Interviewer: The chosen site on GTP-dependent dephospho-CoA kinase from Methanobacteriales poses a mixed chemical problem: an oily patch sits beside charged side chains and exposed backbone. A binder has to bury the first without leaving the others unsatisfied. Here are the two chains under discussion.
Target sequence: MLILNQELRSEFKKPIGVLYSSLDEAEDFVKSKYPDELLISVGDITTQNLQKAGLIPHLGIIDNVVERKPAAYDVVYDNVTLNVKNPPGVITDELQETIQKAFQLVKSGFRVLILVDGEEDLAAIPCILMAPPGSLVLYGQPGEGLVVCEVDKVIDKVKQMKNKLEER
Starting binder: QMSKEERKELIIKFIQMLKVAIKKKNPEEREEDFKEAFIEFMKENGGISEEEQEQLFIVAMILFKQMLEQ

Modelled complex:
């Protein structure tokens, strides 16, 4: 389990990738990569805005715990929903394992939605660390806009960020 | 080498077949039944390398366990 200590919070609030004021401003860049490269979204608003723009993420990570998959025998063939618990201020082993499973499913052609019971905002870190080269990880920066992470350009910084987390 | 679409279609076909066969009973033995069914399914769908079969098994197992939790 990885823990974000209080002292690191201001450092971790800095945008990991390129900050755009809105999806509209990032749209041409995202479209130059999607759907050939993977598109990963973290956060409800970010995921919803991408869907409305026709840029359906291959992997979405949200904290909307109200929605559950019905029917035990109905496999969603294009869309798979995974559930995980992740308390605030941490990256649990379960979240990391669930993200790893999600990338295996995406590699086989499925779209995946991860429903986080708790807090999903730190999930951008394991997503960037696990995503294939060329992938985009997008997340909202509250009050500032949309951060676009080209995995190849930010991977070394994110490795350093992960190394600053307390491992338990 | 299979395309993403071919892999997805094969996995869905296997899961749908298995869903019909095991929906009735015996949750303790379902994982063994899954493994046996997967081996037989791969025999019927020849020309799949051992490496590809292993990758398909991992994904099929994820979906199978998700199906059992519902």
How does that starting binder meet the problem?

Designer: With two of its helices. On helix 1, Ile11 and Ile12 rest against the target's Phe110, while Lys8 forms a salt bridge with the target's Asp78. On helix 3, Leu63 covers the target's Val80, Leu105 and Phe110, Ile62 lies on Lys101 and Leu105, and Gln66 hydrogen-bonds to the backbone of Thr81. All of this is computed: the structures are models, and every verdict on binding reflects predicted interface quality, with no experiment behind it.

Interviewer: The starting binder is the reference, then. The first candidate carries K4A, near the start of helix 1. Is it tolerated without loss of affinity?

Designer: Yes, tolerated, with predicted affinity about unchanged, so the reference stays as it is. Lys4 lies against the target's Lys107 and Gly109; Ala4 makes only faint contact there. Lysine beside a target lysine offers no charge attraction, which may be why losing it costs so little.

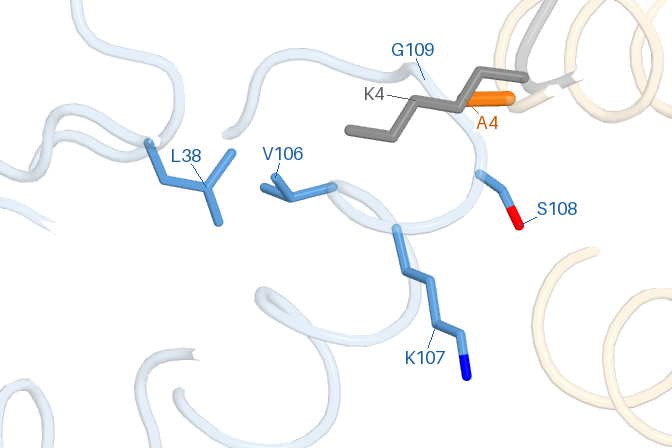
K4A on the binder beside the target's Lys107, Ser108 and Gly109, with the old side chain in gray, the new one in orange and the target's residues in blue. These views use one predicted model apiece and draw its polar contacts as dashes; a bond that most other predictions lack is treated as absent in the text.

Interviewer: Another candidate joins two mutations, K4A/V59A, the second on helix 3. Does the pair render the binder less effective at binding the target?

Designer: No, more effective, by prediction, and this candidate becomes the reference. Val59 touches the target's Gln104 and Ser108, and Ala59 has only light contact with Leu105 and Ser108. Yet Ile15 now reaches the target's Tyr77 and Ile58 reaches Gln104. Since K4A alone changes little, V59A probably matters most, perhaps because a smaller residue lets its neighbours settle closer.

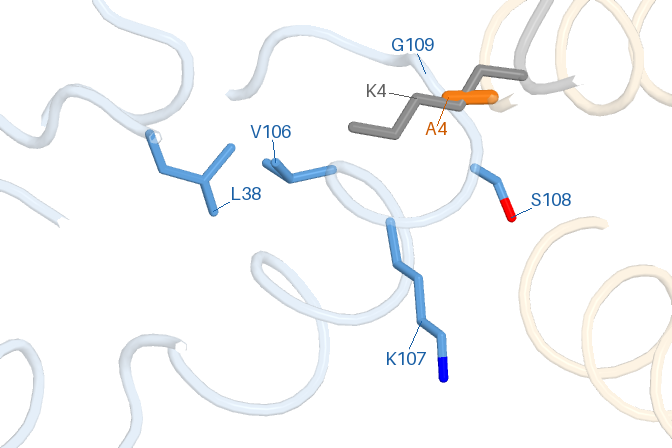
K4A in the K4A/V59A candidate, near the target's Lys107, Ser108 and Gly109.

Interviewer: I15T/L63M changes one oily residue on each of the two contacting helices. Had the designers chosen it, would the binder have held onto the target more firmly?

Designer: No, far less firmly, the model predicts, and the reference stands. In the reference, Ile15 sits on the target's Tyr77 and Leu63 on Val80, Leu105 and Phe110. The candidate has no reliable predicted placement, so its new contacts can't be read. Threonine is more polar than isoleucine, a plausible handicap against an aromatic ring, but this pair alone can't divide the blame.

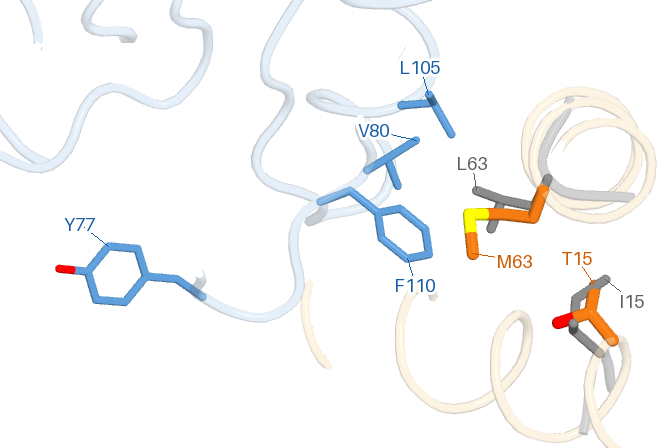
I15T and L63M, with the target's Tyr77, Val80, Leu105 and Phe110.

Interviewer: I11M/L63I keeps both positions oily but alters their shapes. Is it tolerated without loss of affinity?

Designer: No, a large loss of affinity is predicted, and the reference is kept. Ile11 normally covers the target's Phe110, which Leu63 also touches from helix 3. With both replaced, the model can't settle on a docked arrangement. Oiliness is preserved, so the likelier issue is side-chain shape, though the two mutations are not separated.

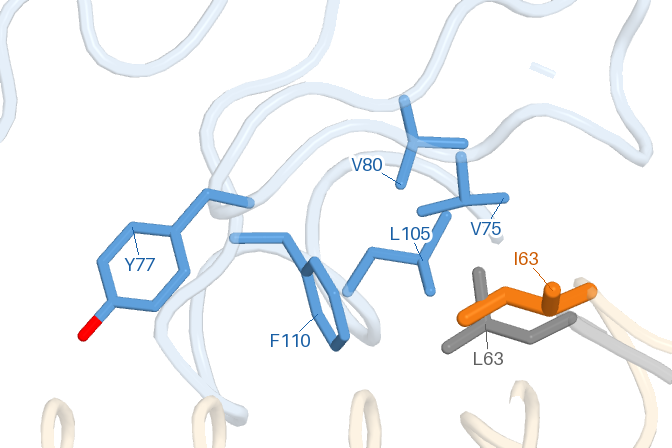
L63I facing the target's Val80, Leu105 and Phe110.

Interviewer: I11V/L63A trims the same two positions. Does it render the binder less effective?

Designer: Yes, much less effective, in the prediction, so the reference does not change. Both residues lose bulk where the reference covers the target's Phe110, and Leu63 also serves Val80 and Leu105. Again the docked position is uncertain. Smaller side chains probably bury less of the oily patch, but which of the two hurts more remains open.

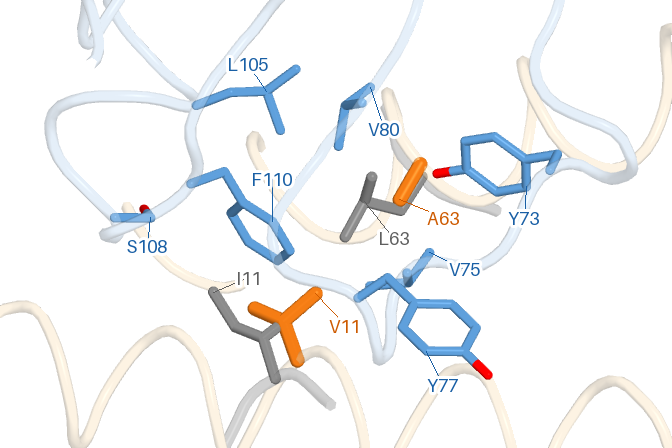
I11V and L63A near the target's Val80, Leu105 and Phe110.

Interviewer: A59V/Q70Y restores valine on helix 3 and puts an aromatic residue at the binder's tail. Would it have made the binder hold more firmly?

Designer: No, less firmly, according to the model, and the reference remains. Val59 recovers its contacts with the target's Gln104 and Ser108, and Tyr70 gains Pro70 and Ala71 of the target, where Gln70 only grazes Asp74. But the whole binder shifts: Ile12 and Ile15 leave the target's Tyr77, and Ile58 leaves Gln104. The added bulk may force that trade, though either mutation could be responsible.

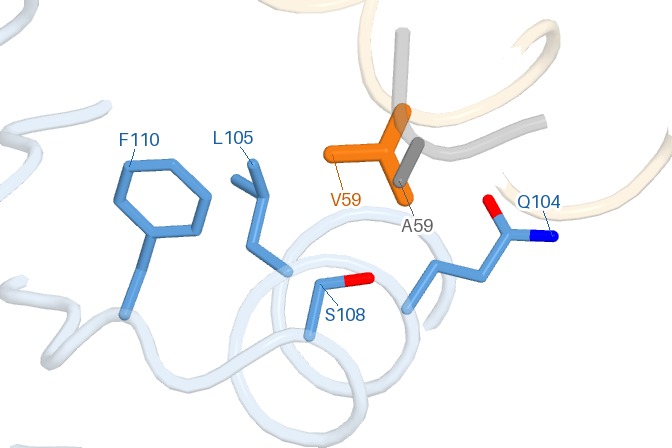
A59V beside the target's Gln104, Leu105 and Ser108.

Interviewer: Now L63M by itself. Is it tolerated without loss of affinity?

Designer: No, some affinity is lost in the prediction, and the reference holds. Met63 still touches the target's Val80, Leu105 and Phe110, just as Leu63 does. The change appears elsewhere, where Ile12 and Ile15 let go of Tyr77. Methionine's longer, more flexible chain may fit less neatly. The drop is smaller than for I15T/L63M, which suggests that I15T does harm of its own.

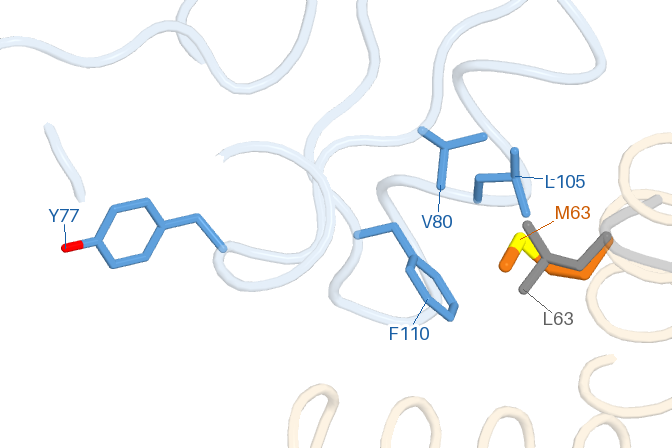
L63M with the target's Tyr77, Val80, Leu105 and Phe110.

Interviewer: A59M places a long side chain where the reference has alanine. Does it render the binder less effective?

Designer: Yes, far less effective, the model predicts, and the reference is unchanged. Ala59 lies close to the target's Leu105 and Ser108 while hardly touching them. With Met59, no dependable docked position emerges. As the only mutation here, it carries the whole effect, and the likely reason is size: there seems to be little room for a long chain.

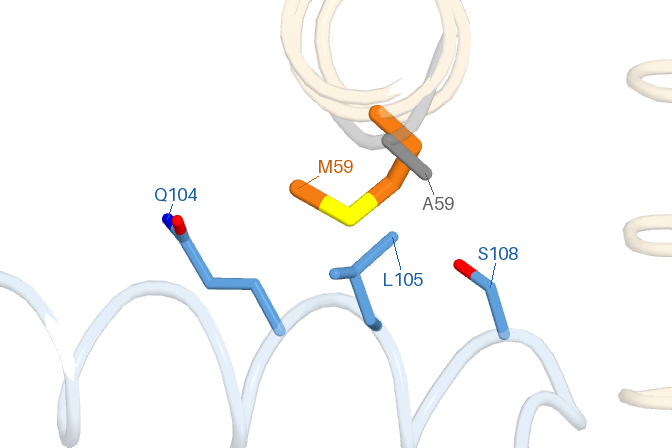
A59M close to the target's Gln104, Leu105 and Ser108.

Interviewer: I11F/I12A/Q55H enlarges one helix 1 residue, shrinks its neighbour and alters a polar residue on helix 3. Would the binder have held on more firmly with it?

Designer: No, much less firmly, on the model's estimate, so the reference stays. Before the change, Ile11 covers the target's Phe110, Ile12 touches Tyr77 and Phe110, and Gln55 rests on Lys107. Afterwards the placement is too uncertain to interpret. Redistributing the bulk on helix 1 may spoil its fit to the aromatic residues, but three mutations at once leave no single culprit.

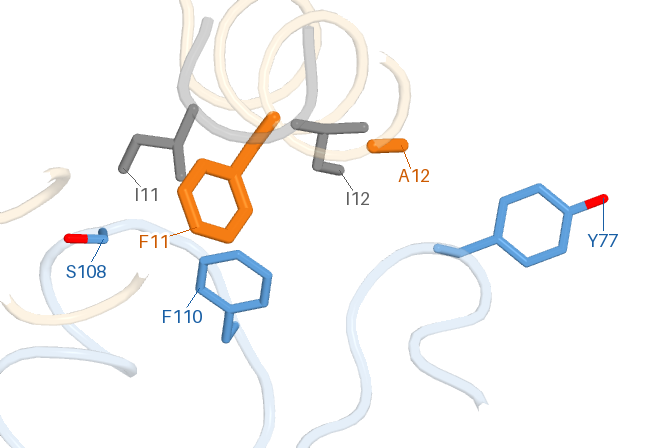
I11F and I12A around the target's Tyr77 and Phe110.

Interviewer: I58S/L63F makes one helix 3 position polar and the other aromatic. Is it tolerated without loss of affinity?

Designer: No, affinity falls sharply in the prediction, and the reference is retained. Ile58 contacts the target's Gln104, while Leu63 fills the space by Val80, Leu105 and Phe110. The candidate gives no trustworthy interface. Phenylalanine is bulkier than leucine and serine far less oily than isoleucine, so either could plausibly disturb the helix's seat.

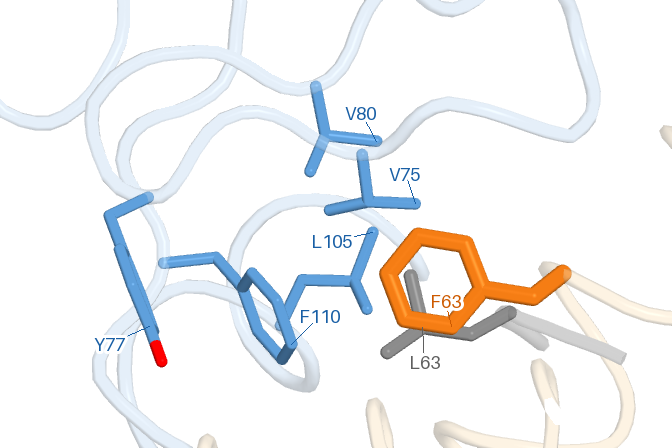
L63F against the target's Val80, Leu105 and Phe110.

Interviewer: Q1S/K8R changes the first residue and swaps one positive side chain for another on helix 1. Does it render the binder less effective?

Designer: No, more effective, by prediction, and it becomes the reference. Residue 1 has no steady target contact in either form. Lys8 has its salt bridge to the target's Asp78; Arg8 stays against Asp78, Gly109 and Phe110, keeps the backbone-to-backbone hydrogen bond with Ser108, and adds a side-chain hydrogen bond to the backbone of Gly109. Arginine's larger polar group, still positive, may serve this mixed corner better, though the two mutations are tested only together.

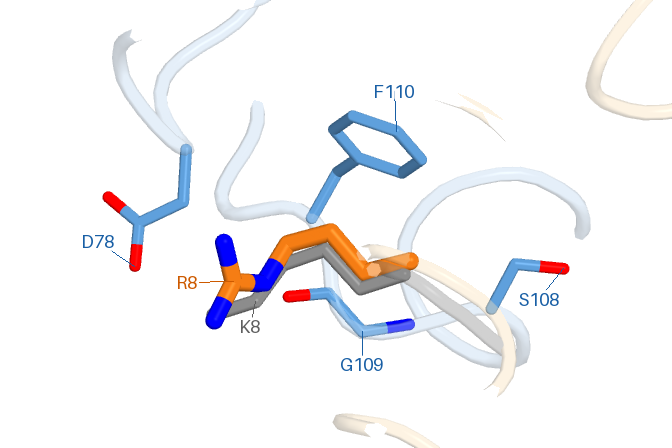
K8R with the target's Asp78, Ser108, Gly109 and Phe110.

Interviewer: R7L/I58M removes a charge from helix 1 and substitutes a flexible side chain on helix 3. Would it have made the binder hold more firmly?

Designer: No, less firmly, the model suggests, and the reference carries on. Arg7 hydrogen-bonds through its side chain to the backbone of the target's Lys107 and lies on Ser108; Leu7 merely skims Ser108. Met58 also has a weaker hold on Gln104 than Ile58. Leucine can't supply the lost hydrogen bond, a likely part of the cost, but I58M may contribute too.

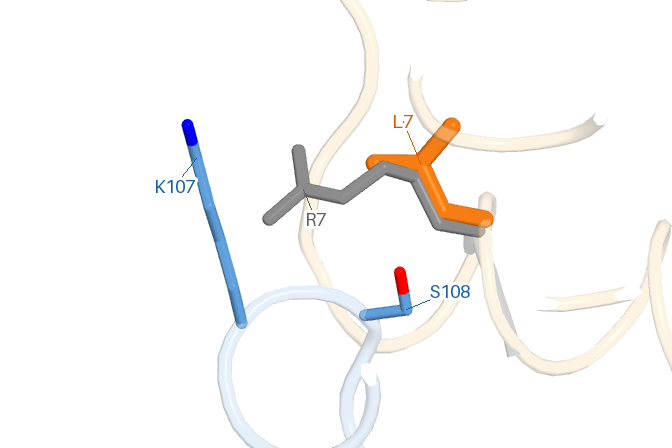
R7L beside the target's Lys107 and Ser108.

Interviewer: R8Y/I12L/I58P affects both contacting helices. Is it tolerated without loss of affinity?

Designer: No, a severe loss is predicted, and the reference survives. Tyr8 gives up arginine's positive charge near the target's Asp78, Ile12 is changed where it meets Phe110, and Ile58 where it meets Gln104. No confident arrangement results. Proline commonly disrupts helices, so I58P is a reasonable suspect, but the trio doesn't isolate it.

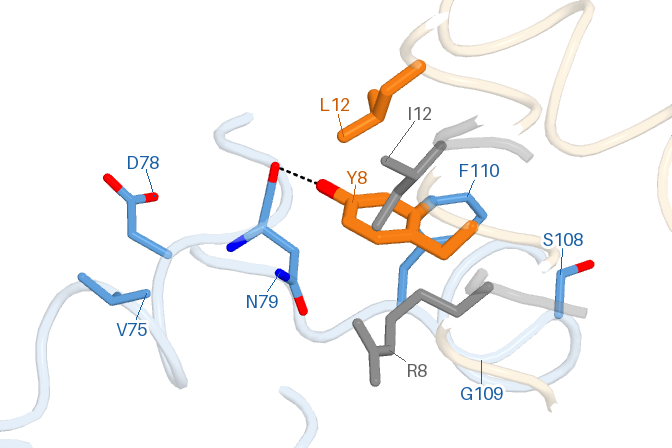
R8Y and I12L near the target's Asp78, Ser108, Gly109 and Phe110.

Interviewer: Q66N shortens a polar side chain on helix 3. Does it render the binder less effective?

Designer: No, more effective, in the model's view, and this candidate is the new reference. Asn66 keeps both of Gln66's contacts: the side-chain hydrogen bond to the backbone of the target's Thr81 and the packing against Leu82. Ile62 additionally reaches Gln104. The same amide on a shorter chain perhaps allows a closer fit, and as a single mutation it earns the credit.

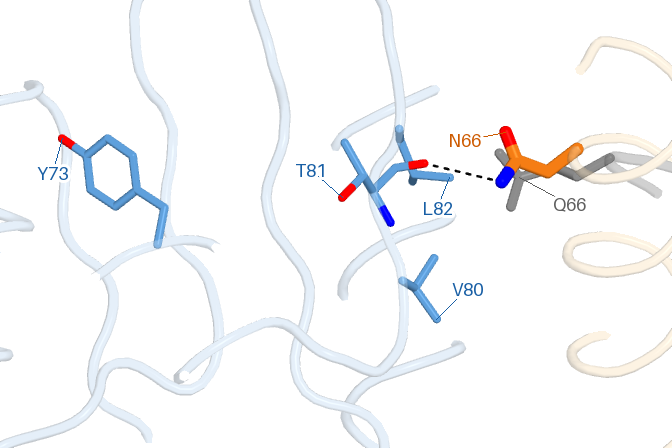
Q66N with the target's Thr81 and Leu82.

Interviewer: N66Y tries an aromatic residue at that same position. Would the binder have held onto the target more firmly?

Designer: No, less firmly, by prediction, so Asn66 remains in the reference. Tyr66 packs against the target's Ala71 and Leu82 but loses the hydrogen bond to Thr81's backbone. Arg8 gains one to Gly109's backbone, which evidently doesn't compensate. The larger ring probably can't stand in for the compact amide.

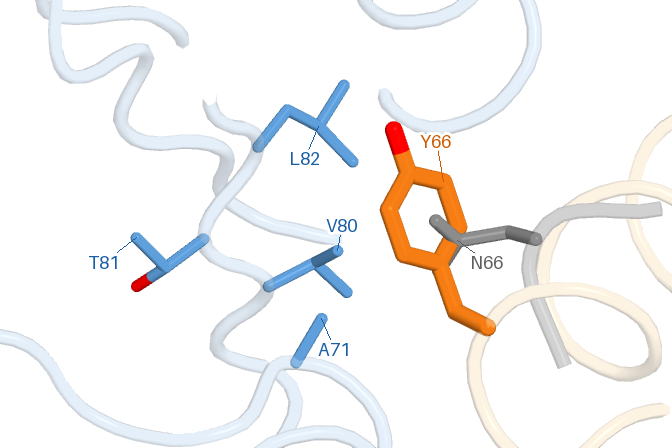
N66Y near the target's Ala71, Thr81 and Leu82.

Interviewer: R30V/A37Y falls on helix 2. Is it tolerated without loss of affinity?

Designer: Yes, and predicted affinity even improves, making this the reference. Neither position has a steady target contact before or after. Arg8 regains its side-chain hydrogen bond to the backbone of Gly109, but that same bond accompanies a poorer candidate in N66Y. The contacts therefore don't explain the gain, and the pair can't be split.

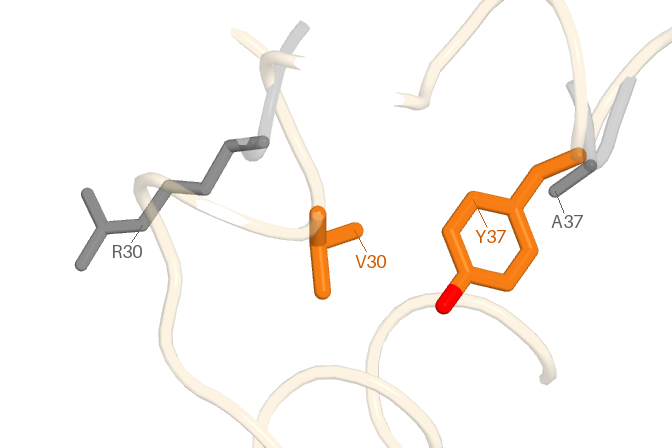
R30V and A37Y on helix 2, with no target residue close enough to be drawn.

Interviewer: I11V/L63E trims helix 1 and introduces a negative charge on helix 3. Does it render the binder less effective?

Designer: Yes, drastically less effective, according to the prediction, and the reference stays put. Leu63 is surrounded by the target's Val80, Leu105 and Phe110, all oily, and Ile11 also covers Phe110. The candidate has no dependable placement. Burying glutamate's charge among such residues is expected to be costly, although I11V shares the test.

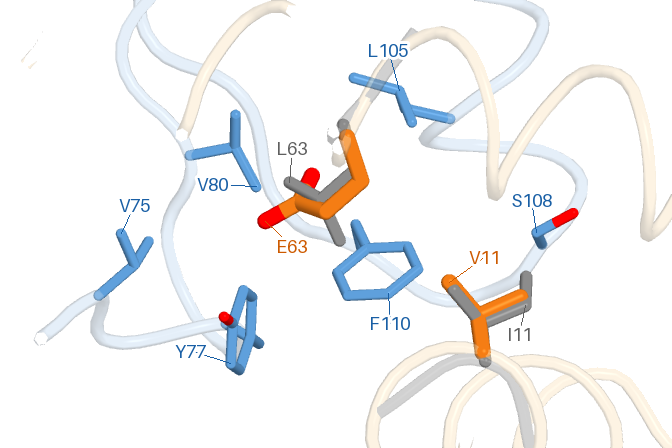
I11V and L63E beside the target's Val80, Leu105 and Phe110.

Interviewer: I58L/I62V makes two conservative changes on helix 3. Would it have made the binder hold more firmly?

Designer: No, far less firmly, the model predicts, and the reference is untouched. Leu58 has only slight contact with the target's Gln104, where Ile58 packs properly. Val62 keeps Lys101 and Leu105 but loses Gln104. Both changes weaken the grip on that glutamine, yet these modest contact losses don't fully account for so large a drop.

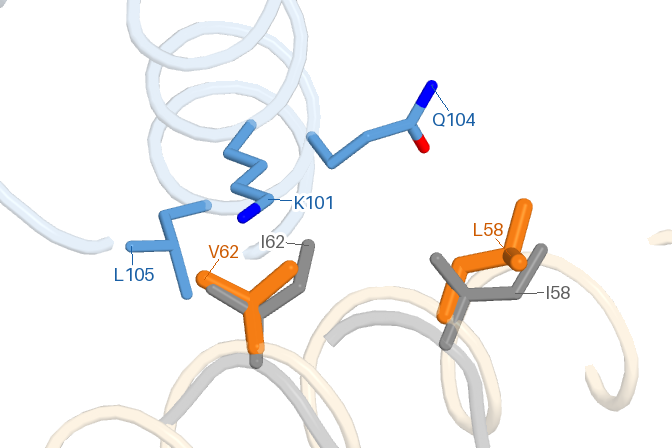
I58L and I62V with the target's Lys101, Gln104 and Leu105.

Interviewer: V20E/L56I/M67Y spans helices 1 and 3. Is it tolerated without loss of affinity?

Designer: Yes, with better affinity predicted, and it becomes the reference. Residues 20 and 56 have no steady target contact in either form. Met67 touches the target's Val75, while Tyr67 has no lasting contact, and Arg8's hydrogen bond to Gly109 disappears as well. The contacts give no reason for the improvement, and the three mutations share whatever credit there is.

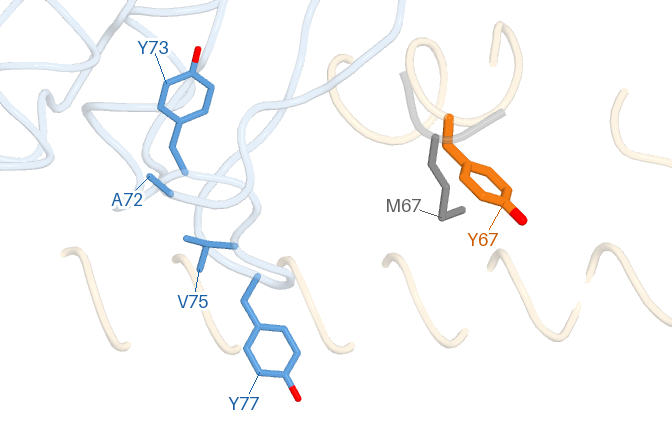
M67Y near the target's Tyr73, Val75 and Tyr77.

Interviewer: Which design stands as the overall best, and what does it retain?

Designer: That V20E/L56I/M67Y candidate, with the earlier accepted mutations, is the overall best. It is predicted to be far better than the starting binder, with a confidently modelled interface. Its sequence follows.
Final binder: SMSAEERRELIIKFIQMLKEAIKKKNPEEVEEDFKEYFIEFMKENGGISEEEQEQIFIAAMILFKNYLEQ

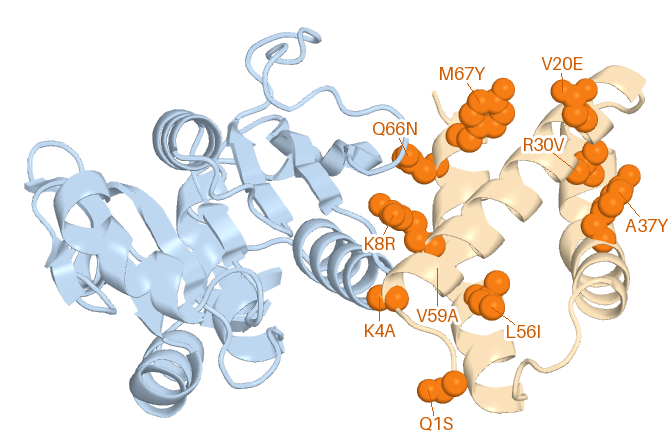
The whole final complex, with the target in pale blue, the binder in pale orange and the side chains that differ from the start as orange spheres.

Interviewer: What, then, does this target want from a binder?

Designer: The predictions favor an oily core with precise shapes. Leu63 belongs against the target's Val80, Leu105 and Phe110: methionine alone is worse, and isoleucine, alanine, phenylalanine and glutamate all appear in much poorer combinations. Isoleucine is the safest choice at 11 and 12, facing Phe110, and at 58 and 62, near Gln104, although every replacement there is tested alongside others. Ile15 also seems worth keeping.

Around that core, they favor small or polar residues in particular places. Position 59 wants alanine: methionine alone is highly damaging, and valine accompanies weaker designs. Position 66 wants asparagine, whose side chain reaches the backbone of Thr81; glutamine is poorer and tyrosine poorer still than asparagine. Arginine suits position 8, beside Asp78, and position 7, where it reaches the backbone of Lys107, but the evidence for both comes from combined mutations. Lys4 appears dispensable.

What to avoid is extra bulk at 59, charge at 63, and casual swaps of one oily residue for another. The gains from mutations away from the interface are worth keeping as predictions, but they don't yet teach a contact rule.